Designing a minibinder against an Rrf2 family transcriptional regulator

How can a binder cover greasy side chains while accommodating the charges beside them? This site on an Rrf2 family transcriptional regulator from Bacteroidota poses that problem: its mostly helical surface mixes leucine, isoleucine and methionine with acidic and basic residues.

Target sequence: MFSKACEYGIRSTILILLHSLHGTRISLCDIAREIESPEAYTAKILQILVKSHLIKSIKGPHGGFEIDRHQLDTMRLEDIVRAIDGNRLITQCCMGLPDCNDENPCPAHRKYKSVKEELKNMLEQTTVYELAIGYEMGLGILKQQHNPIQKS

Starting binder, 94 residues: HHEDEEGLSPEGRRFRRVMRAYRKHARANLDQLARAESPEDRARLERMAEILNRVMDRVFREMGLSDEQWAEIQRFSRAFLARVREIARRQAAQ

The two are predicted to dock like this:
Amino acid sequence: MFSKACEYGIRSTILILLHSLHGTRISLCDIAREIESPEAYTAKILQILVKSHLIKSIKGPHGGFEIDRHQLDTMRLEDIVRAIDGNRLITQCCMGLPDCNDENPCPAHRKYKSVKEELKNMLEQTTVYELAIGYEMGLGILKQQHNPIQKS
Amino acid sequence: HHEDEEGLSPEGRRFRRVMRAYRKHARANLDQLARAESPEDRARLERMAEILNRVMDRVFREMGLSDEQWAEIQRFSRAFLARVREIARRQAAQ
């Protein structure tokens, strides 16, 4: 399971990439609002992504966040997860045993190993570009859907 | 976009919006490919065209389209990818 930081980082990066495809920038405030995340927490996550050179922060009245044109088509989910959590998601033991490995396995190690390989493959094969296009075209959501107050 | 949208069902308006966006992304890809100067950039833009078509196929399959609408999509998707491959081949031969 993705950490909360990775969840917000992925959702934020999808929005930023989508805006960059249209030649615009998106502010911290707008990102936090669109993904329904705390602004201060979102800011910390975006700084990690800026330091990792996955996104750029542009200051000034027309500022905000953008992704460099040459990264728009190659950025993968793995890049975001690695920047925020490293390889912990694909290397951690499902029972929390720090010495668990192929030579010293926990009881679930072999079963869980195949799940981690599938997750690793998904992260490496999924571009942020495809997720941004899918989102733009209505394939999915980036925030919890709230039903309007119902009236009978 | 004016009276035309008012004469369409919600599904018809969604199809037109999505198809317009598809054409826009495809045009941007072809424009970038025509200006690409490295084999790496050409390969990347070719991959992006294939990704775009796969994503759009999934999007359209969830929309309950008529046979006529689906035929329009298939013609566009094939023509787009064929043009991408033609441009890439010509540039590689130079």

None of these binders has been made or tested, so all structures and binding effects are predictions. Each design edits the working design, the best binder so far, and is compared with it. Edits carry forward only when they improve the ranking.

Problem: What happens with leucine in place of Val55 and lysine in place of Glu62, both in the binder's second helix?

Solution: The design ranks worse. Leu55 still meets target Glu130 and Ile133, while Lys62 loses a faint contact with target Leu139. The binder shifts, and its Val59 leaves target Met137. Leucine's shape may fit poorly, but either edit could be responsible.

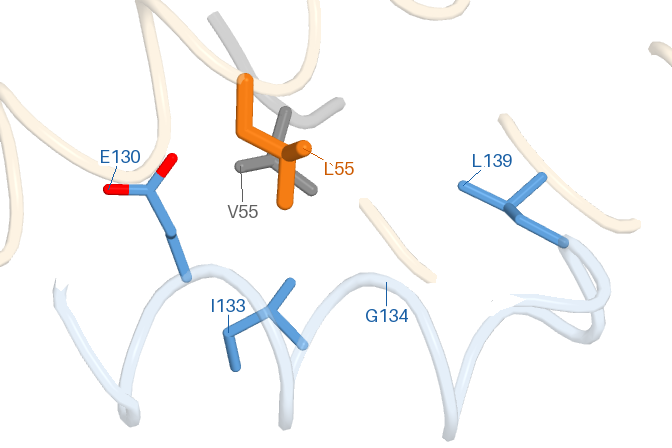
Leucine (orange) in place of Val55 (gray), with target Glu130, Ile133, Gly134 and Leu139 in blue. In every panel, a dashed line is a polar contact in that particular model; the discussion ignores those that don't recur across predictions.

Problem: What about phenylalanine in place of Ala21 in the first helix and asparagine in place of Met48 in the second?

Solution: This is a far poorer predicted binder, with no reliable placement on the target. Previously, Ala21 touched target Met137, and Met48 lay against target Asp73 and Tyr129. Crowding by the ring or loss of methionine's nonpolar reach could explain it.

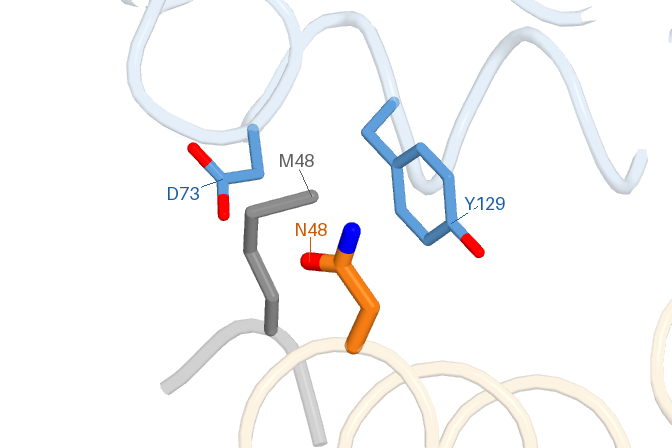
Asparagine in place of Met48, with target Asp73 and Tyr129.

Problem: How does the binder fare with valine in place of Met48 and serine in place of Val55?

Solution: It ranks far worse, and its position is uncertain. Both edits remove nonpolar surface from the second helix, plausibly undermining its fit along target Tyr129, Glu130 and Ile133.

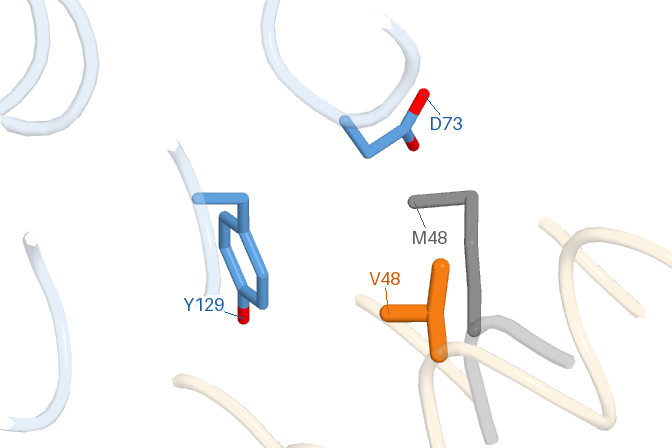
Valine in place of Met48, with target Asp73 and Tyr129.

Problem: What follows from leucine in place of both Val18 and Val59, in the first and second helices?

Solution: The modelled interaction gets weaker. Leu18 rests against target Met137, which valine only grazed, and Leu59 retains target Met137 and Leu139. New hydrogen bonds also appear elsewhere, so the contacts do not explain the decline.

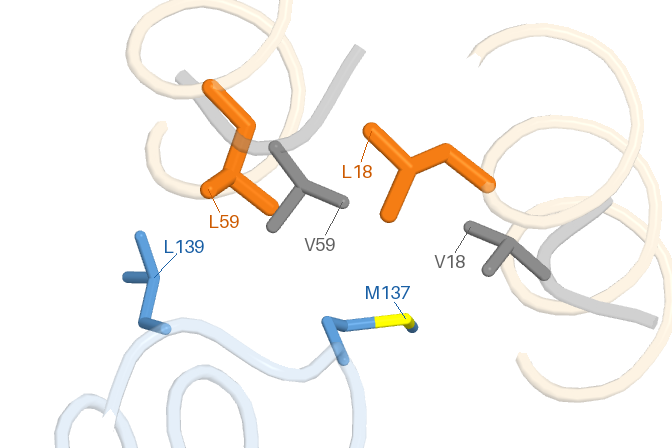
Leucine in place of Val18 and Val59, with target Met137 and Leu139.

Problem: What does tyrosine in place of His25 do in the first helix?

Solution: The design ranks better and becomes the working design. Tyr25 keeps histidine's contacts with target Leu21 and Ile133 and its hydrogen bond to target Glu136, and adds target His22 and Met137. Binder Gln32 and Arg44 gain hydrogen bonds to the target backbone. The larger ring probably suits this mixed patch by covering nonpolar surface while still offering a polar group.

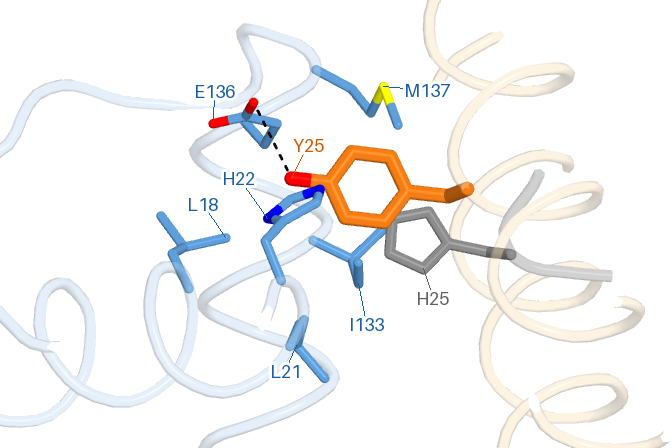
Tyrosine in place of His25, with target Leu21, His22, Ile133, Glu136 and Met137.

Problem: What comes of glutamine in place of Arg14 and lysine in place of Tyr25, both in the first helix?

Solution: The ranking is about the same, so Tyr25 stays. Gln14 gives up only marginal contacts. Lys25 loses target Leu21 and His22 but retains Ile133 and Met137 and forms a salt bridge with target Glu136. That charge pairing may offset the missing ring.

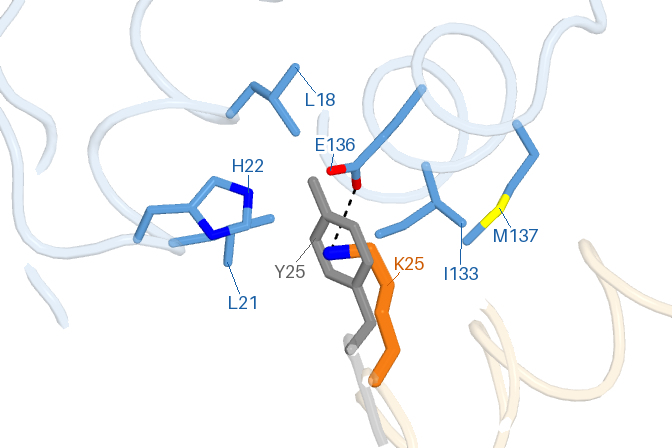
Lysine in place of Tyr25, with target Leu21, His22, Ile133, Glu136 and Met137.

Problem: What changes with isoleucine in place of Ala28, a turn farther along?

Solution: Predicted binding holds about level. Ile28 reaches target His22, where alanine had no lasting contact, and binder Arg58 pairs with target Glu130. Extra contacts need not bring a benefit.

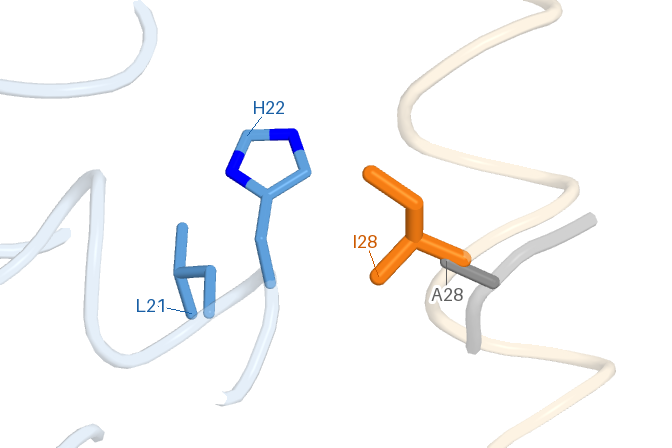
Isoleucine in place of Ala28, with target Leu21 and His22.

Problem: What about glutamate in place of Tyr25, with lysine in place of Arg44 in the second helix?

Solution: The modelled interaction gets much weaker. Glu25 hydrogen-bonds to target His22 but loses the ring's broad coverage and sits near target Glu136, probably repelling it. Lys44 pairs with target Asp73 but loses arginine's hydrogen bond to the backbone of target Arg69. Both edits may contribute.

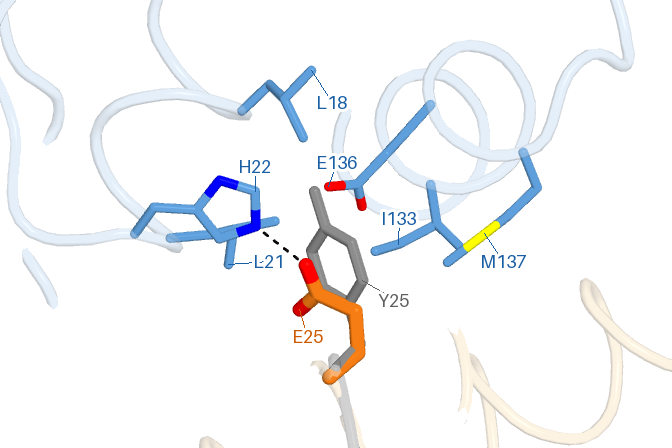
Glutamate in place of Tyr25, with target Leu21, His22, Ile133, Glu136 and Met137.

Problem: How does serine in place of Ala21 fare?

Solution: It ranks about the same. Serine touches target Met137 just as alanine does, suggesting room for a small hydroxyl group but no reward for it.

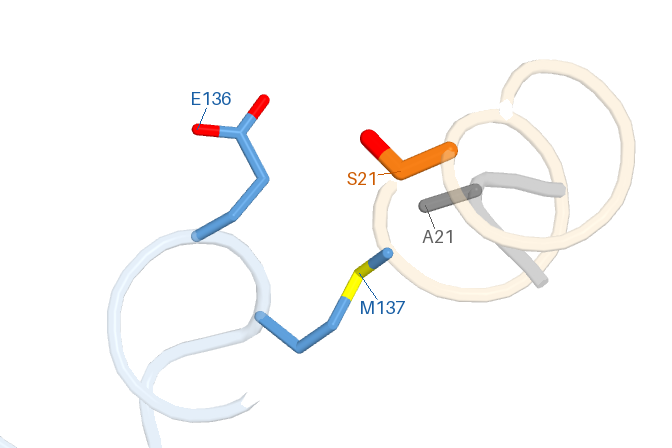
Serine in place of Ala21, with target Glu136 and Met137.

Problem: What happens with asparagine in place of Lys24 in the first helix and lysine in place of Arg44?

Solution: The result is a poorer predicted binder. Asn24 loses a glancing contact with target His22. Lys44 keeps target Asp73 but lets go of Arg69 and His70, suggesting that positive charge alone may not replace arginine's branched, hydrogen-bonding tip.

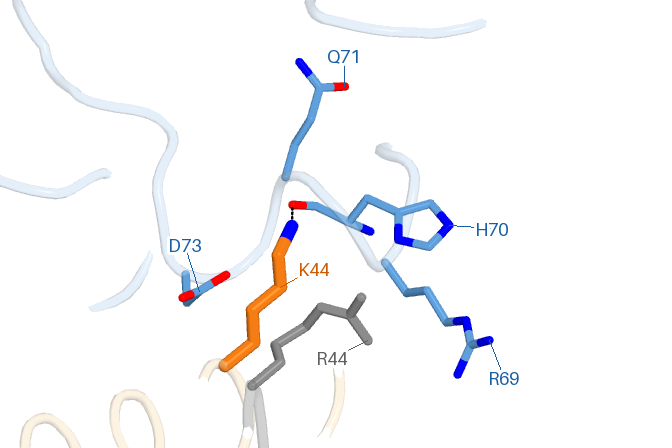
Lysine in place of Arg44, with target Arg69, His70, Gln71 and Asp73.

Problem: What is the effect of alanine in place of Met48 and isoleucine in place of Val55?

Solution: The design ranks far worse and has no dependable bound arrangement. Alanine presumably cannot span target Leu72, Asp73 and Tyr129 as methionine does, although this pair does not isolate either edit.

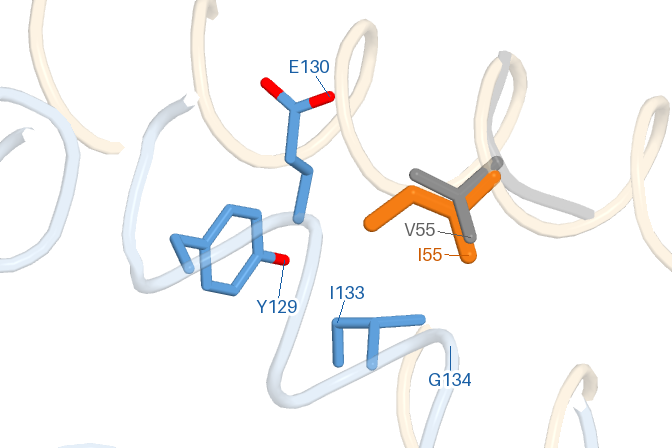
Isoleucine in place of Val55, laid onto the earlier design's pose, with target Tyr129, Glu130, Ile133 and Gly134.

Problem: What about histidine in place of Tyr25 and valine in place of Arg44?

Solution: Predicted binding is much weaker. His25 keeps the hydrogen bond to target Glu136 but loses target Met137. Val44 still touches target Arg69, His70 and Asp73, but its side chain cannot donate a hydrogen bond to the target backbone. The losses may compound each other.

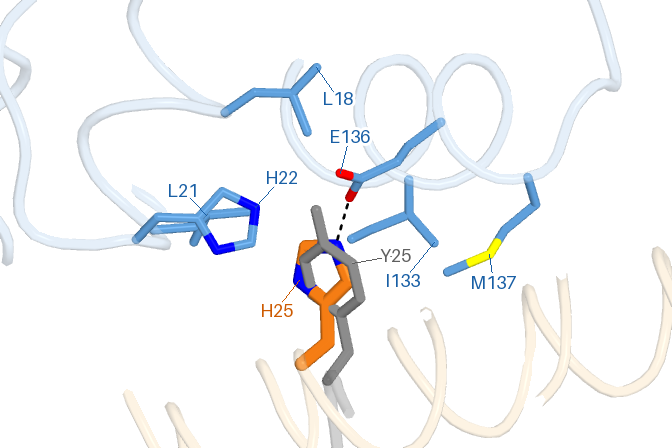
Histidine in place of Tyr25, with target Leu21, His22, Ile133, Glu136 and Met137.

Problem: What does asparagine in place of Arg44 do alone?

Solution: It ranks worse. The shorter side chain retains only target Asp73, losing His70 and the hydrogen bond to Arg69. Arginine's reach apparently outweighs any repulsion from target Arg69.

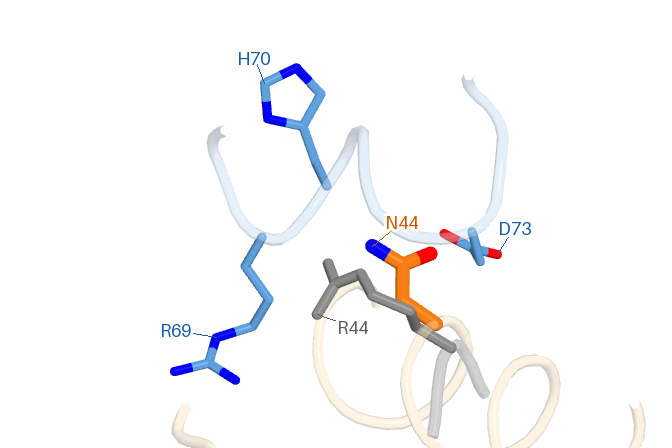
Asparagine in place of Arg44, with target Arg69, His70 and Asp73.

Problem: What follows from serine in place of Tyr22 in the binder's first helix?

Solution: The modelled interaction is essentially unchanged, although binder Tyr25 loses some contacts. Both the old and new side chains merely brush target Met137, which may explain the tolerance.

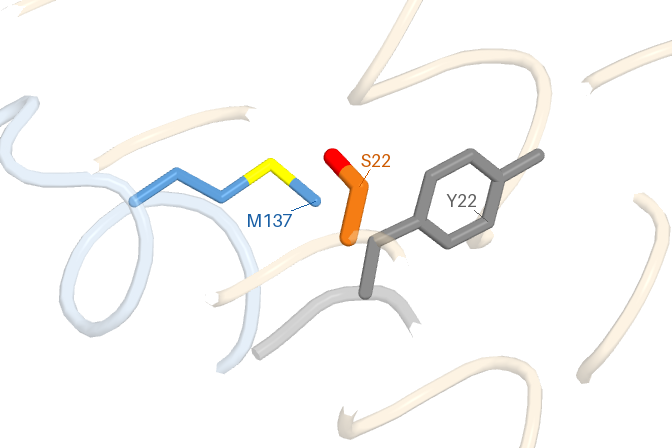
Serine in place of Tyr22, with target Met137.

Problem: How does the binder fare with arginine in place of Lys24 and isoleucine in place of Val55?

Solution: It is a better predicted binder, and both edits enter the working design. Where lysine only skimmed target His22, Arg24 lies against it, hydrogen-bonds to it and forms a salt bridge with target Glu136. Ile55 retains target Glu130 and Ile133, adding a carbon while preserving valine's branching near the backbone. Either edit, or both, could supply the gain.

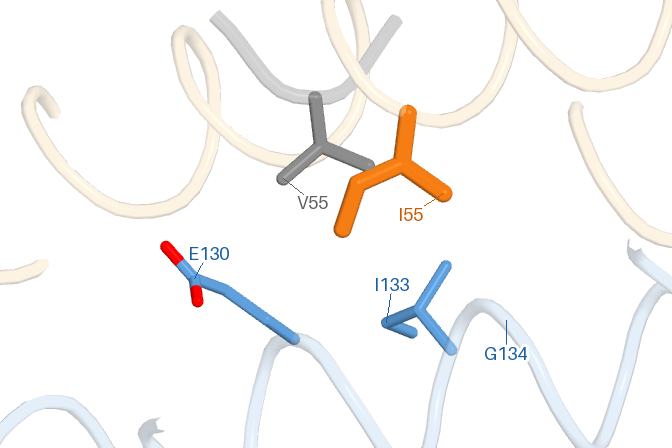
Isoleucine in place of Val55, with target Glu130, Ile133 and Gly134.

Problem: What changes with tyrosine in place of Ile73 in the binder's third helix?

Solution: The ranking hardly moves, though binder Tyr25 loses target Ile133. Neither side chain at position 73 steadily touches the target, so it probably matters little to recognition.

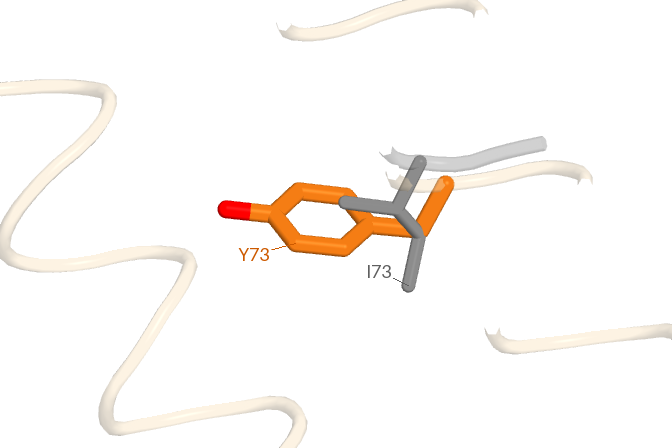
Tyrosine in place of Ile73, with no target residue close enough to draw.

Problem: What comes of valine in place of Ile55 and arginine in place of Asp57, both in the second helix?

Solution: The modelled interaction gets weaker. Val55 keeps the same target neighbours, and position 57 stays off the interface, yet binder Tyr25 loses target Leu18 and Leu21. Isoleucine may help seat the binder, though the charge reversal could also matter.

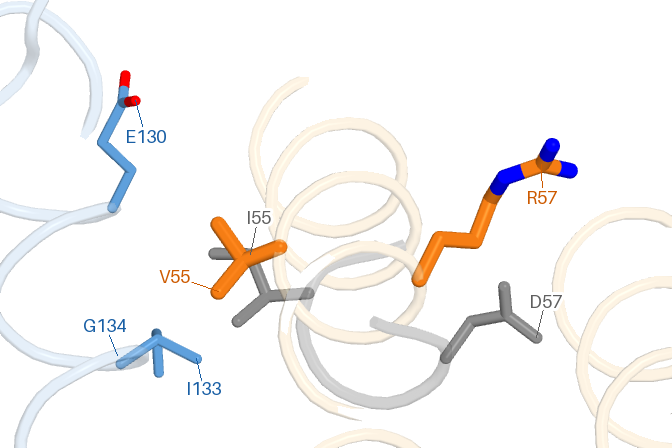
Valine in place of Ile55 and arginine in place of Asp57, with target Glu130, Ile133 and Gly134.

Problem: What does glutamate in place of Arg58 do in the same helix?

Solution: The design ranks about the same. Binder positions 58 and 59 both lose target Leu139, suggesting that contact with this loop residue is dispensable.

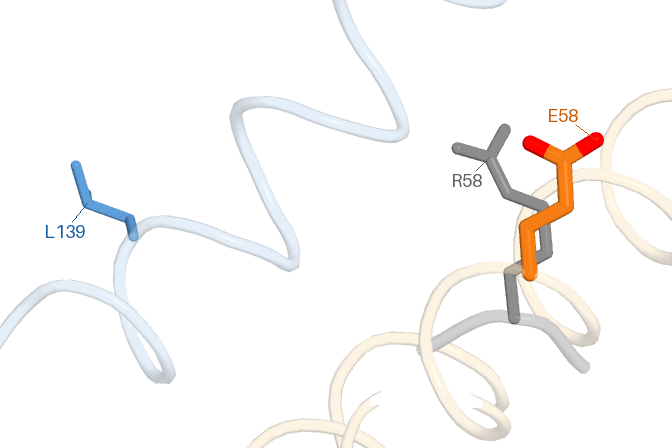
Glutamate in place of Arg58, with target Leu139.

The best design overall carries arginine in place of Lys24, tyrosine in place of His25 and isoleucine in place of Val55. It ranks far better than the start, with a confidently predicted interface.

Final sequence: HHEDEEGLSPEGRRFRRVMRAYRRYARANLDQLARAESPEDRARLERMAEILNRIMDRVFREMGLSDEQWAEIQRFSRAFLARVREIARRQAAQ

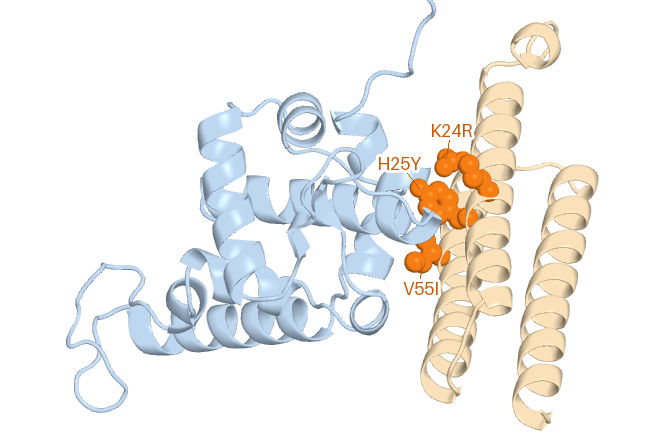
The final complex, with the target pale blue, the binder pale orange and side chains that differ from the start as orange spheres.

The predictions favor a binder whose first two helices combine nonpolar coverage with long, hydrogen-bonding side chains. On the first, they favor Tyr25 across target Leu21, Ile133 and Met137, with Arg24 engaging target His22 and Glu136. Lysine appears tolerable at binder position 25, and alanine or serine fits at 21. On the second, they favor Arg44 reaching the backbone of target Arg69, Met48 spanning target Leu72, Asp73 and Tyr129, and Ile55 against target Glu130 and Ile133.

They argue against shortening binder Arg44. With less certainty, because the edits come in pairs, they also disfavor an acid at binder position 25, a bulky ring at 21, smaller residues at 48, serine or leucine at 55, and leucines at 18 and 59 together.